User: The target is an N-acetyltransferase from Streptosporangiales.

Target sequence: MELSVVDVPERSRYEVSADGTVIGFSAYHLIAEGVLALPHVEVESSFEGKGVASELMRRSLDQVRERGLKVVPICPFAQAFLERNPDYADLVHAG

Starting minibinder: QRLIRFDNYIYLDIQHDKDYGDIEEQMREFIRRVREEFPDYDIIAEEAFPSPKGNMVYAIARRKQ

All structures and binding outcomes here are computational predictions, not measurements.

In the binder's loops, Asp7 hydrogen-bonds to target His93 and rests against Gly95, while Ser51 grazes target Glu42. Does D7Y with S51Y help or hurt?

Model: It is predicted to hurt. Tyr7 bonds to the backbone of target His93 and lies along His93, Ala94 and Gly95, while Tyr51 finds no steady partner. These contacts don't explain the decline. The starting sequence remains the working design.

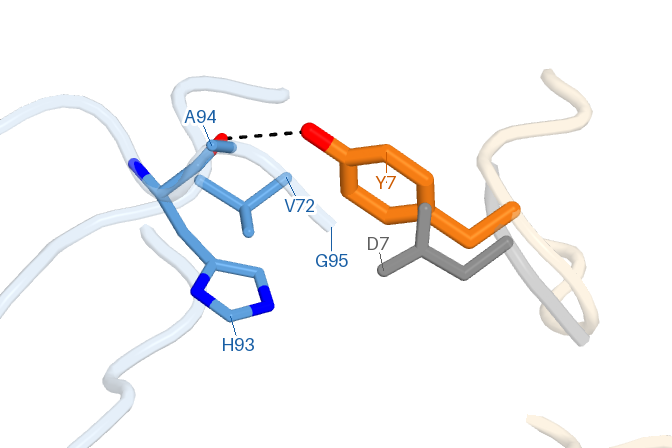
D7Y, with the old side chain gray, the new one orange, and target Val72, His93, Ala94 and Gly95 blue. Here and below, any dashes link polar atoms that lie close in one sampled model; some don't hold up in repeat predictions, and the text doesn't count them.

User: Binder Arg2, on strand 1, touches target Pro76, and Tyr11, on strand 2, meets target Pro39 and Ile74. Good or bad for binding: R2V with Y11E?

Model: Bad, as modelled. Val2 loses contact, while Glu11 keeps both partners. Binder Ile4 gains target Ile74 and Pro76, but binder Phe6 trades target Ile31 and Ile74 for Pro73. A charge on this nonpolar patch may be costly, though either mutation could be responsible.

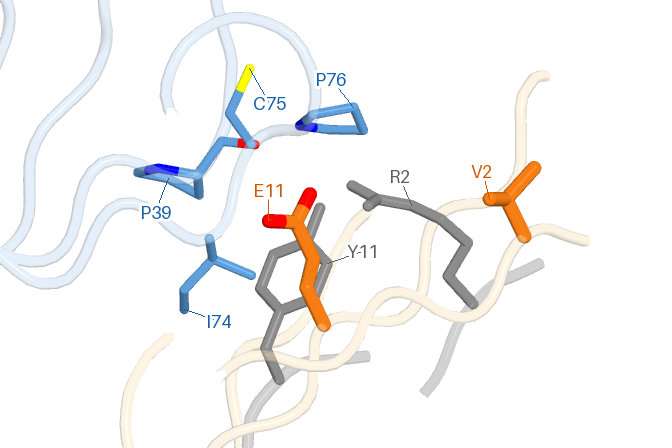
Y11E and R2V beside target Pro39, Ile74, Cys75 and Pro76.

User: Tyr9, on binder strand 2, leans on target Ile31 and hydrogen-bonds to its backbone. Assess whether Y9G damages binding.

Model: It does; predicted binding suffers. Gly9 makes neither contact, and binder Arg2 and Phe6 also lose packing. Binder Arg62 picks up a bond to that same backbone, but apparently cannot replace the tyrosine.

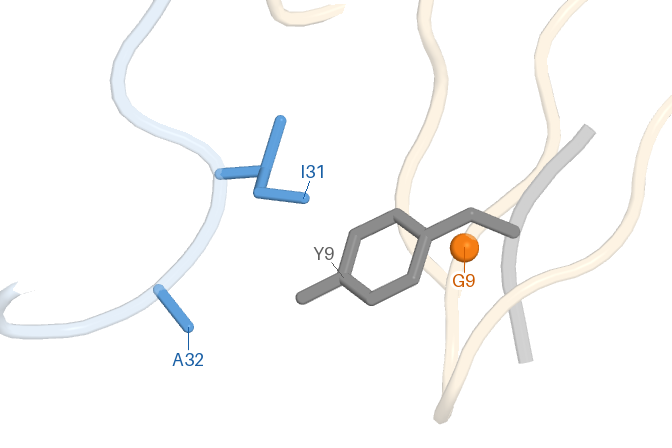
Y9G beside target Ile31 and Ala32.

User: Binder Tyr11 sits against target Pro39 and Ile74. What would you anticipate from Y11F?

Model: A decline in predicted binding. Phe11 keeps Ile74 but loses Pro39, and binder Met56 parts from target His40. Only a hydroxyl is removed, so it may help seat the ring, even without a hydrogen bond to the target.

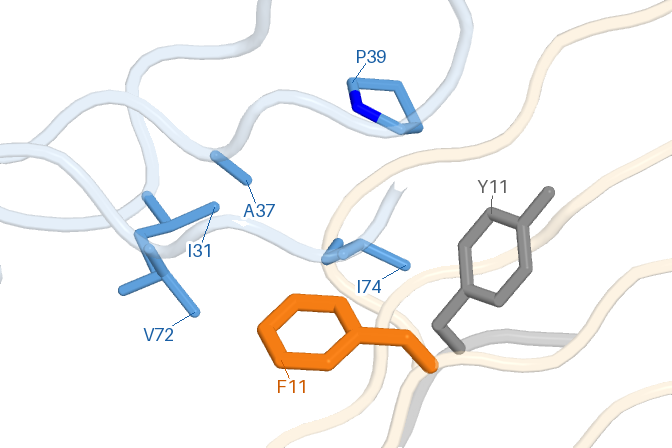
Y11F among target Ile31, Ala37, Pro39, Val72 and Ile74.

User: Ile44, on binder strand 3, touches target Ile31. Tyr58, on strand 4, hydrogen-bonds to target His29 and packs against it and Pro39. Does I44F with Y58A help or hurt?

Model: It hurts badly in the prediction, leaving no reliable binding pose. Losing the tyrosine's ring and hydrogen bond is a plausible cause, but the larger Phe44 may also crowd the interface.

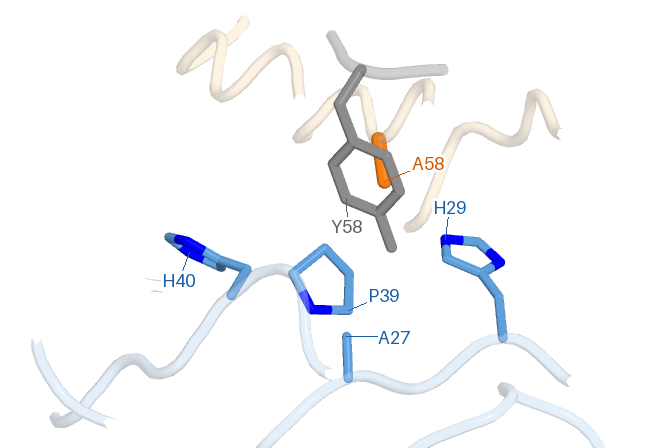
Y58A beside target Ala27, His29, Pro39 and His40.

User: Ala45, on binder strand 3, rests on target His29. Good or bad for binding: A45N?

Model: Very bad, as computed. The binder can no longer be placed with confidence, so there are no new contacts to read. The space against His29 probably suits a methyl group better than a larger, polar amide.

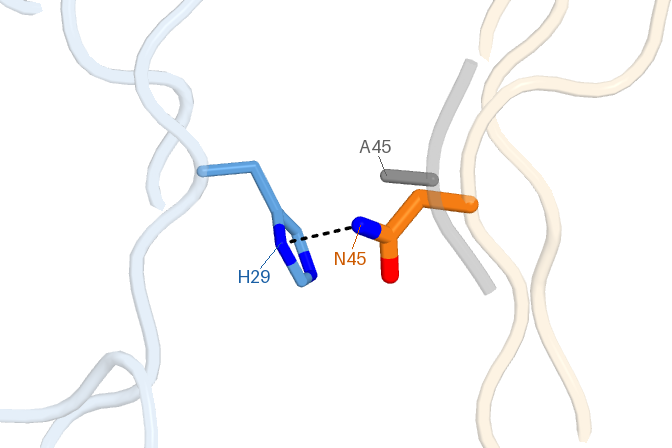
A45N beside target His29.

User: Ile4, on binder strand 1, only brushes target Ile74. Assess whether I4K damages binding.

Model: It doesn't; predicted binding is stable. Lys4 bonds to the backbone of target Ile74, while binder Arg2 leaves target Pro76, and the two changes may cancel. The mutation is not kept.

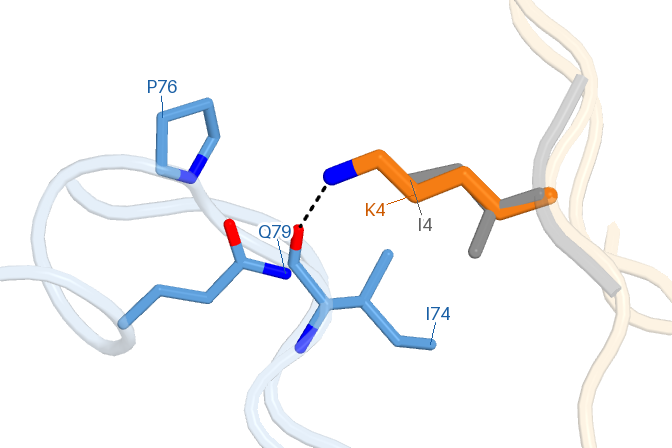
I4K near target Ile74, Pro76 and Gln79.

User: Phe6, on binder strand 1, covers target Ile31, Val72 and Ile74. Ile60, on strand 4, meets target His29 and Ile31. What would you anticipate from F6M with I60Y?

Model: A steep predicted decline, with no dependable pose. Methionine may cover the hydrophobic patch less well than a flat ring, or tyrosine may overfill position 60. This mutant cannot separate the two.

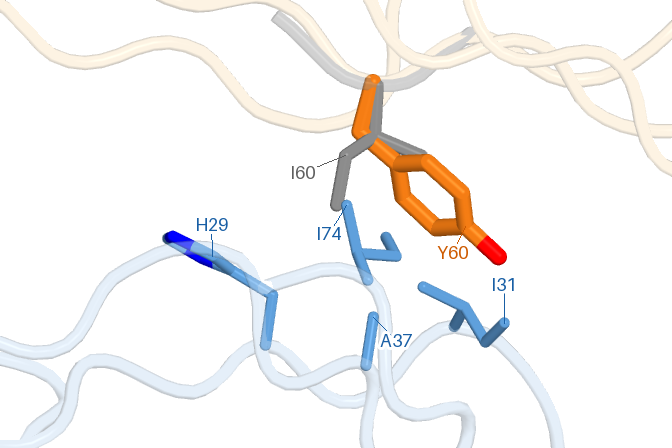
I60Y, laid onto the earlier design's pose, with target His29, Ile31, Ala37 and Ile74.

User: Binder Arg2 contacts target Pro76, and Pro52, in a binder loop, skims target Glu42. Does R2E with P52I help or hurt?

Model: It is expected to hurt. The Ile52 backbone bonds to target Glu42, but Glu2 has no lasting contact and binder Asp7 loses its bond to target His93. The charge reversal or a loop loosened by losing proline could be at fault.

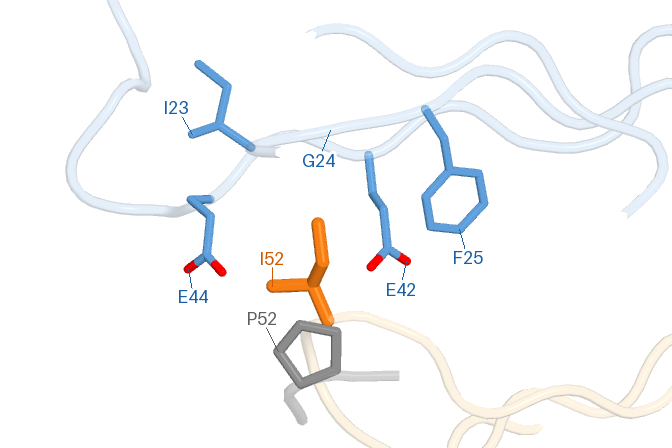
P52I near target Phe25, Glu42 and Glu44, with the old binder laid onto the new pose.

User: Glu47, on binder strand 3, lies against target His29. Good or bad for binding: E47Q?

Model: Good, by prediction. Gln47 hydrogen-bonds to the backbone of target Arg11, and binder Arg62 to that of target Ile31. An amide can donate a hydrogen bond and is easier to bury than a charge, which may explain the gain. Binder Asp7 loses its bond to target His93, so that bond looks dispensable. This mutant becomes the working design.

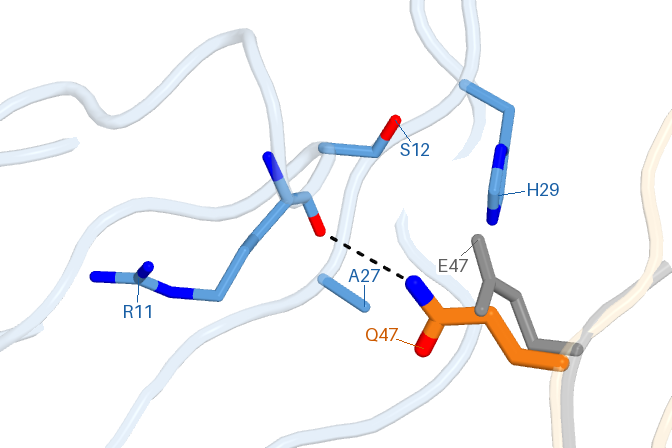
E47Q among target Arg11, Ser12, Ala27 and His29.

User: The binder's own Ile31, in its helix, has no steady target contact. Phe49, on strand 3, packs against target Phe25 and His40. Assess whether I31L with F49I damages binding.

Model: It doesn't; predicted binding improves. Ile49 keeps both partners, and Leu31 stays off the interface. Branched isoleucine may suit the strand and leucine the helix, but the contacts don't reveal which matters. Both join the working design.

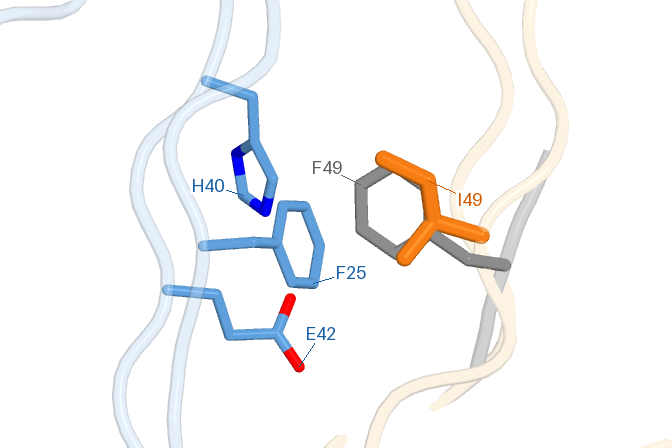
F49I beside target Phe25, His40 and Glu42.

User: Binder Ile4 just reaches target Ile74, and Tyr20, in a binder loop, has no regular target partner. What would you anticipate from I4V with Y20A?

Model: An improvement in modelled binding. Val4 still only grazes Ile74 and Ala20 remains unengaged, so the contacts offer no explanation. Both mutations carry forward.

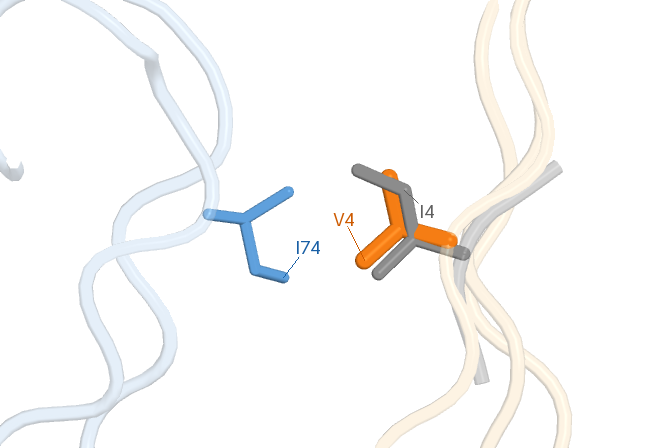
I4V beside target Ile74.

User: Glu24, in the binder's helix, makes no consistent target contact. Does E24D help or hurt?

Model: Neither, as predicted. Asp24 also stays clear, though binder Arg2 gains a bond to the backbone of target Ile74. Keeping the same charge away from the interface probably changes little. The working design retains Glu24.

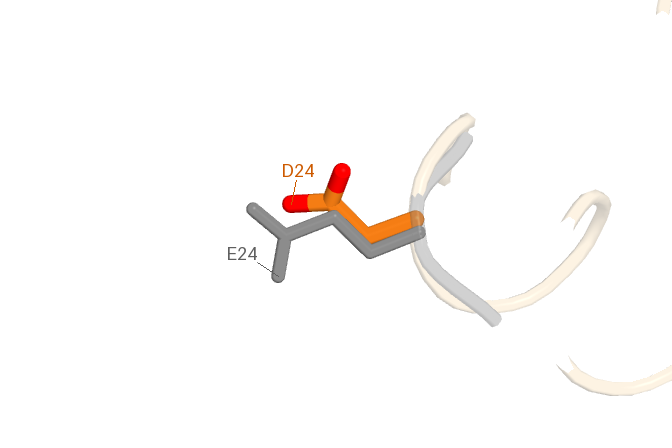
E24D, with no target residue close enough to draw.

User: Binder Tyr9 holds target Ile31 by packing and a backbone hydrogen bond. Binder Gln47 now lightly touches target Arg11, Ser12, Ala27 and His29. Good or bad for binding: Y9G with Q47E?

Model: Bad, in the model. Gly9 lets go of the target, and Glu47 returns to target His29. Both probably contribute, since each position has shown the same preference when changed alone.

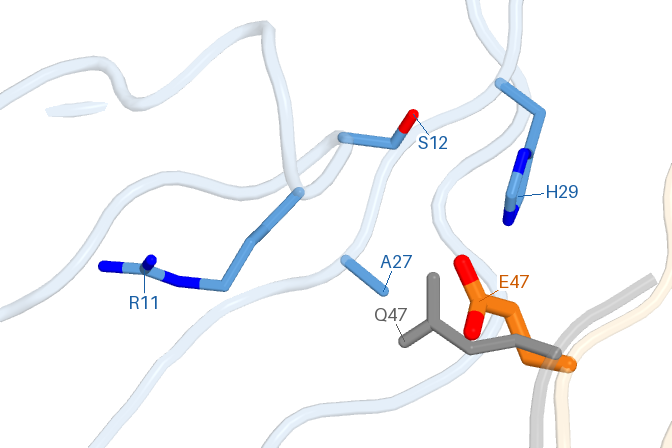
Q47E among target Arg11, Ser12, Ala27 and His29.

User: Binder Asp7 now only brushes target His93 and Gly95, while Tyr11 still meets target Pro39 and Ile74. Assess whether D7E with Y11L damages binding.

Model: It does; computed binding suffers. Glu7 stays marginal and Leu11 keeps both partners, but binder Phe6 moves from target Ile31 and Ile74 to Pro73 and Gln79. The mutant containing Y11E shows a similar slip, suggesting that a ring at position 11 helps hold Phe6 in place, although neither mutant isolates this.

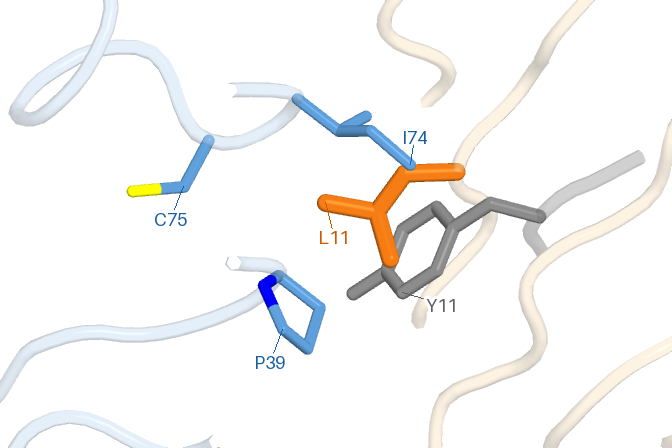
Y11L beside target Pro39, Ile74 and Cys75.

User: Binder Tyr9 bonds to and rests on target Ile31, and binder Ile49 contacts target Phe25 and His40. What would you anticipate from Y9M with I49H?

Model: A predicted decline. Met9 keeps the packing but loses the hydrogen bond, while His49 keeps both partners. The missing bond or the more polar histidine may outweigh new bonds from binder Arg2 and Asp7 to target Ile74 and His93, respectively.

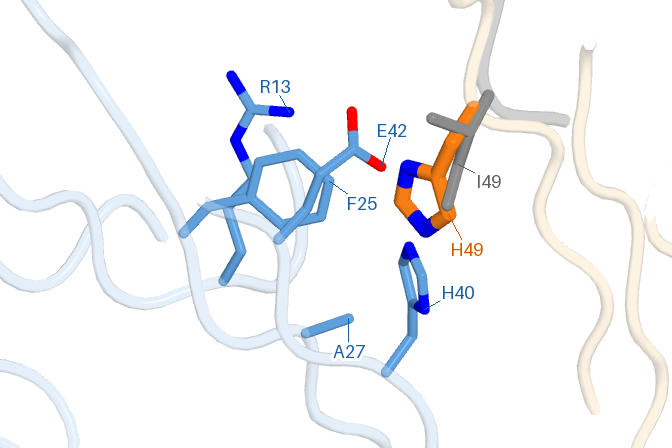
I49H among target Arg13, Phe25, Ala27, His40 and Glu42.

User: Binder Arg2 leans on target Pro76, and Ile49 on target Phe25 and His40. Does R2L with I49R help or hurt?

Model: It is predicted to hurt greatly. Neither new residue holds a contact, and the pose shifts, costing binder Tyr9 its hydrogen bond and Met56 its packing on target His40. A long, charged arginine may fit poorly against target Phe25, though Leu2 could share the blame.

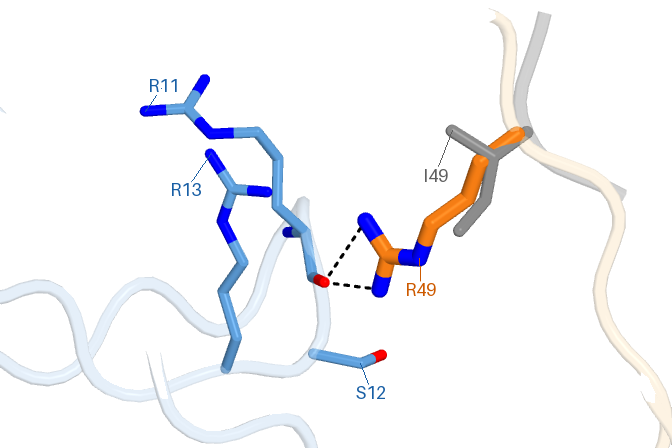
I49R near target Arg11, Ser12 and Arg13, with the old binder laid onto the new pose.

User: Binder Ala45 sits on target His29, and Met56, on strand 4, on target His40. Good or bad for binding: A45N with M56Y?

Model: Very bad, by prediction. Asn45 both touches and hydrogen-bonds to His29, and Tyr56 keeps His40, so the contacts don't account for the drop. Asn45 is the likelier cause, given its large predicted cost alone.

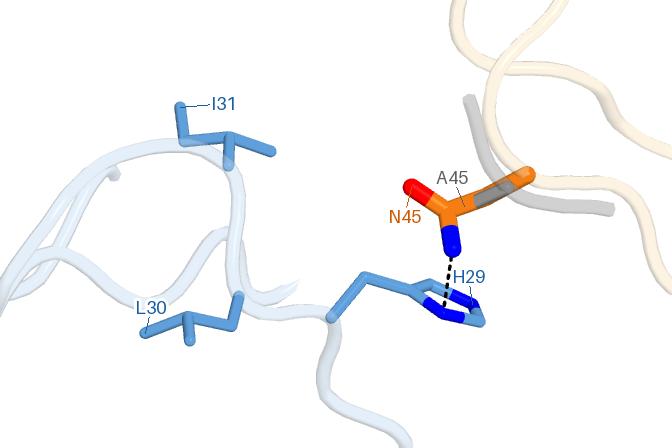
A45N beside target His29, Leu30 and Ile31.

User: Which design is best overall, and what does this target want from a binder?

Model: The best carries I4V, Y20A, I31L, E47Q and F49I. Its predicted binding is far better than the starting design's, and its interface is modelled with confidence.

Final sequence: QRLVRFDNYIYLDIQHDKDAGDIEEQMREFLRRVREEFPDYDIIAEQAIPSPKGNMVYAIARRKQ

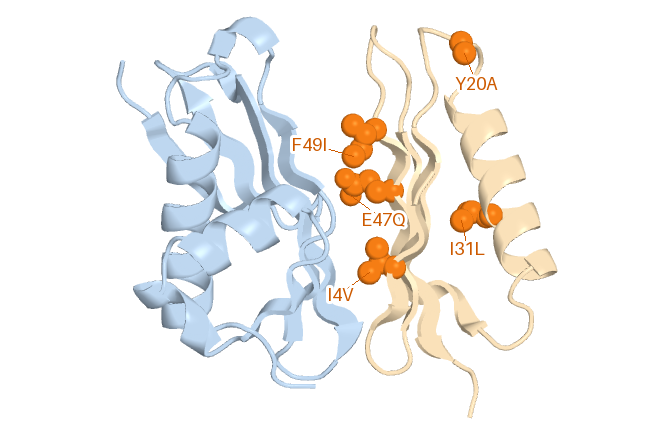
The final complex, with the target pale blue, the binder pale orange and side chains that differ from the start as orange spheres.

The predictions favor a sheet that lays mostly nonpolar and aromatic side chains across target His29, Ile31, Pro39 and Ile74. Binder Phe6, Ile44 and Ile60 gather around target Ile31, while binder Tyr9 both packs there and bonds to the backbone, joined in that bonding by Arg62. Tyrosine also appears to suit binder position 11, spanning target Pro39 and Ile74, and position 58, bonding to target His29.

On binder strand 3, they favor small alanine at 45 and neutral glutamine over glutamate at 47. Position 49 seems to want a hydrophobic residue such as isoleucine against target Phe25 and His40, with binder Met56 also covering His40. Binder Arg2 rests on target Pro76, although the evidence for these last three positions comes only from paired mutations.

The predictions argue against stripping the interface tyrosines of their rings or hydroxyls, enlarging position 45, and probably placing charge at 11 or 49. An extra hydrogen bond is a poor guide on its own, since several mutants gain one and are still predicted to bind worse.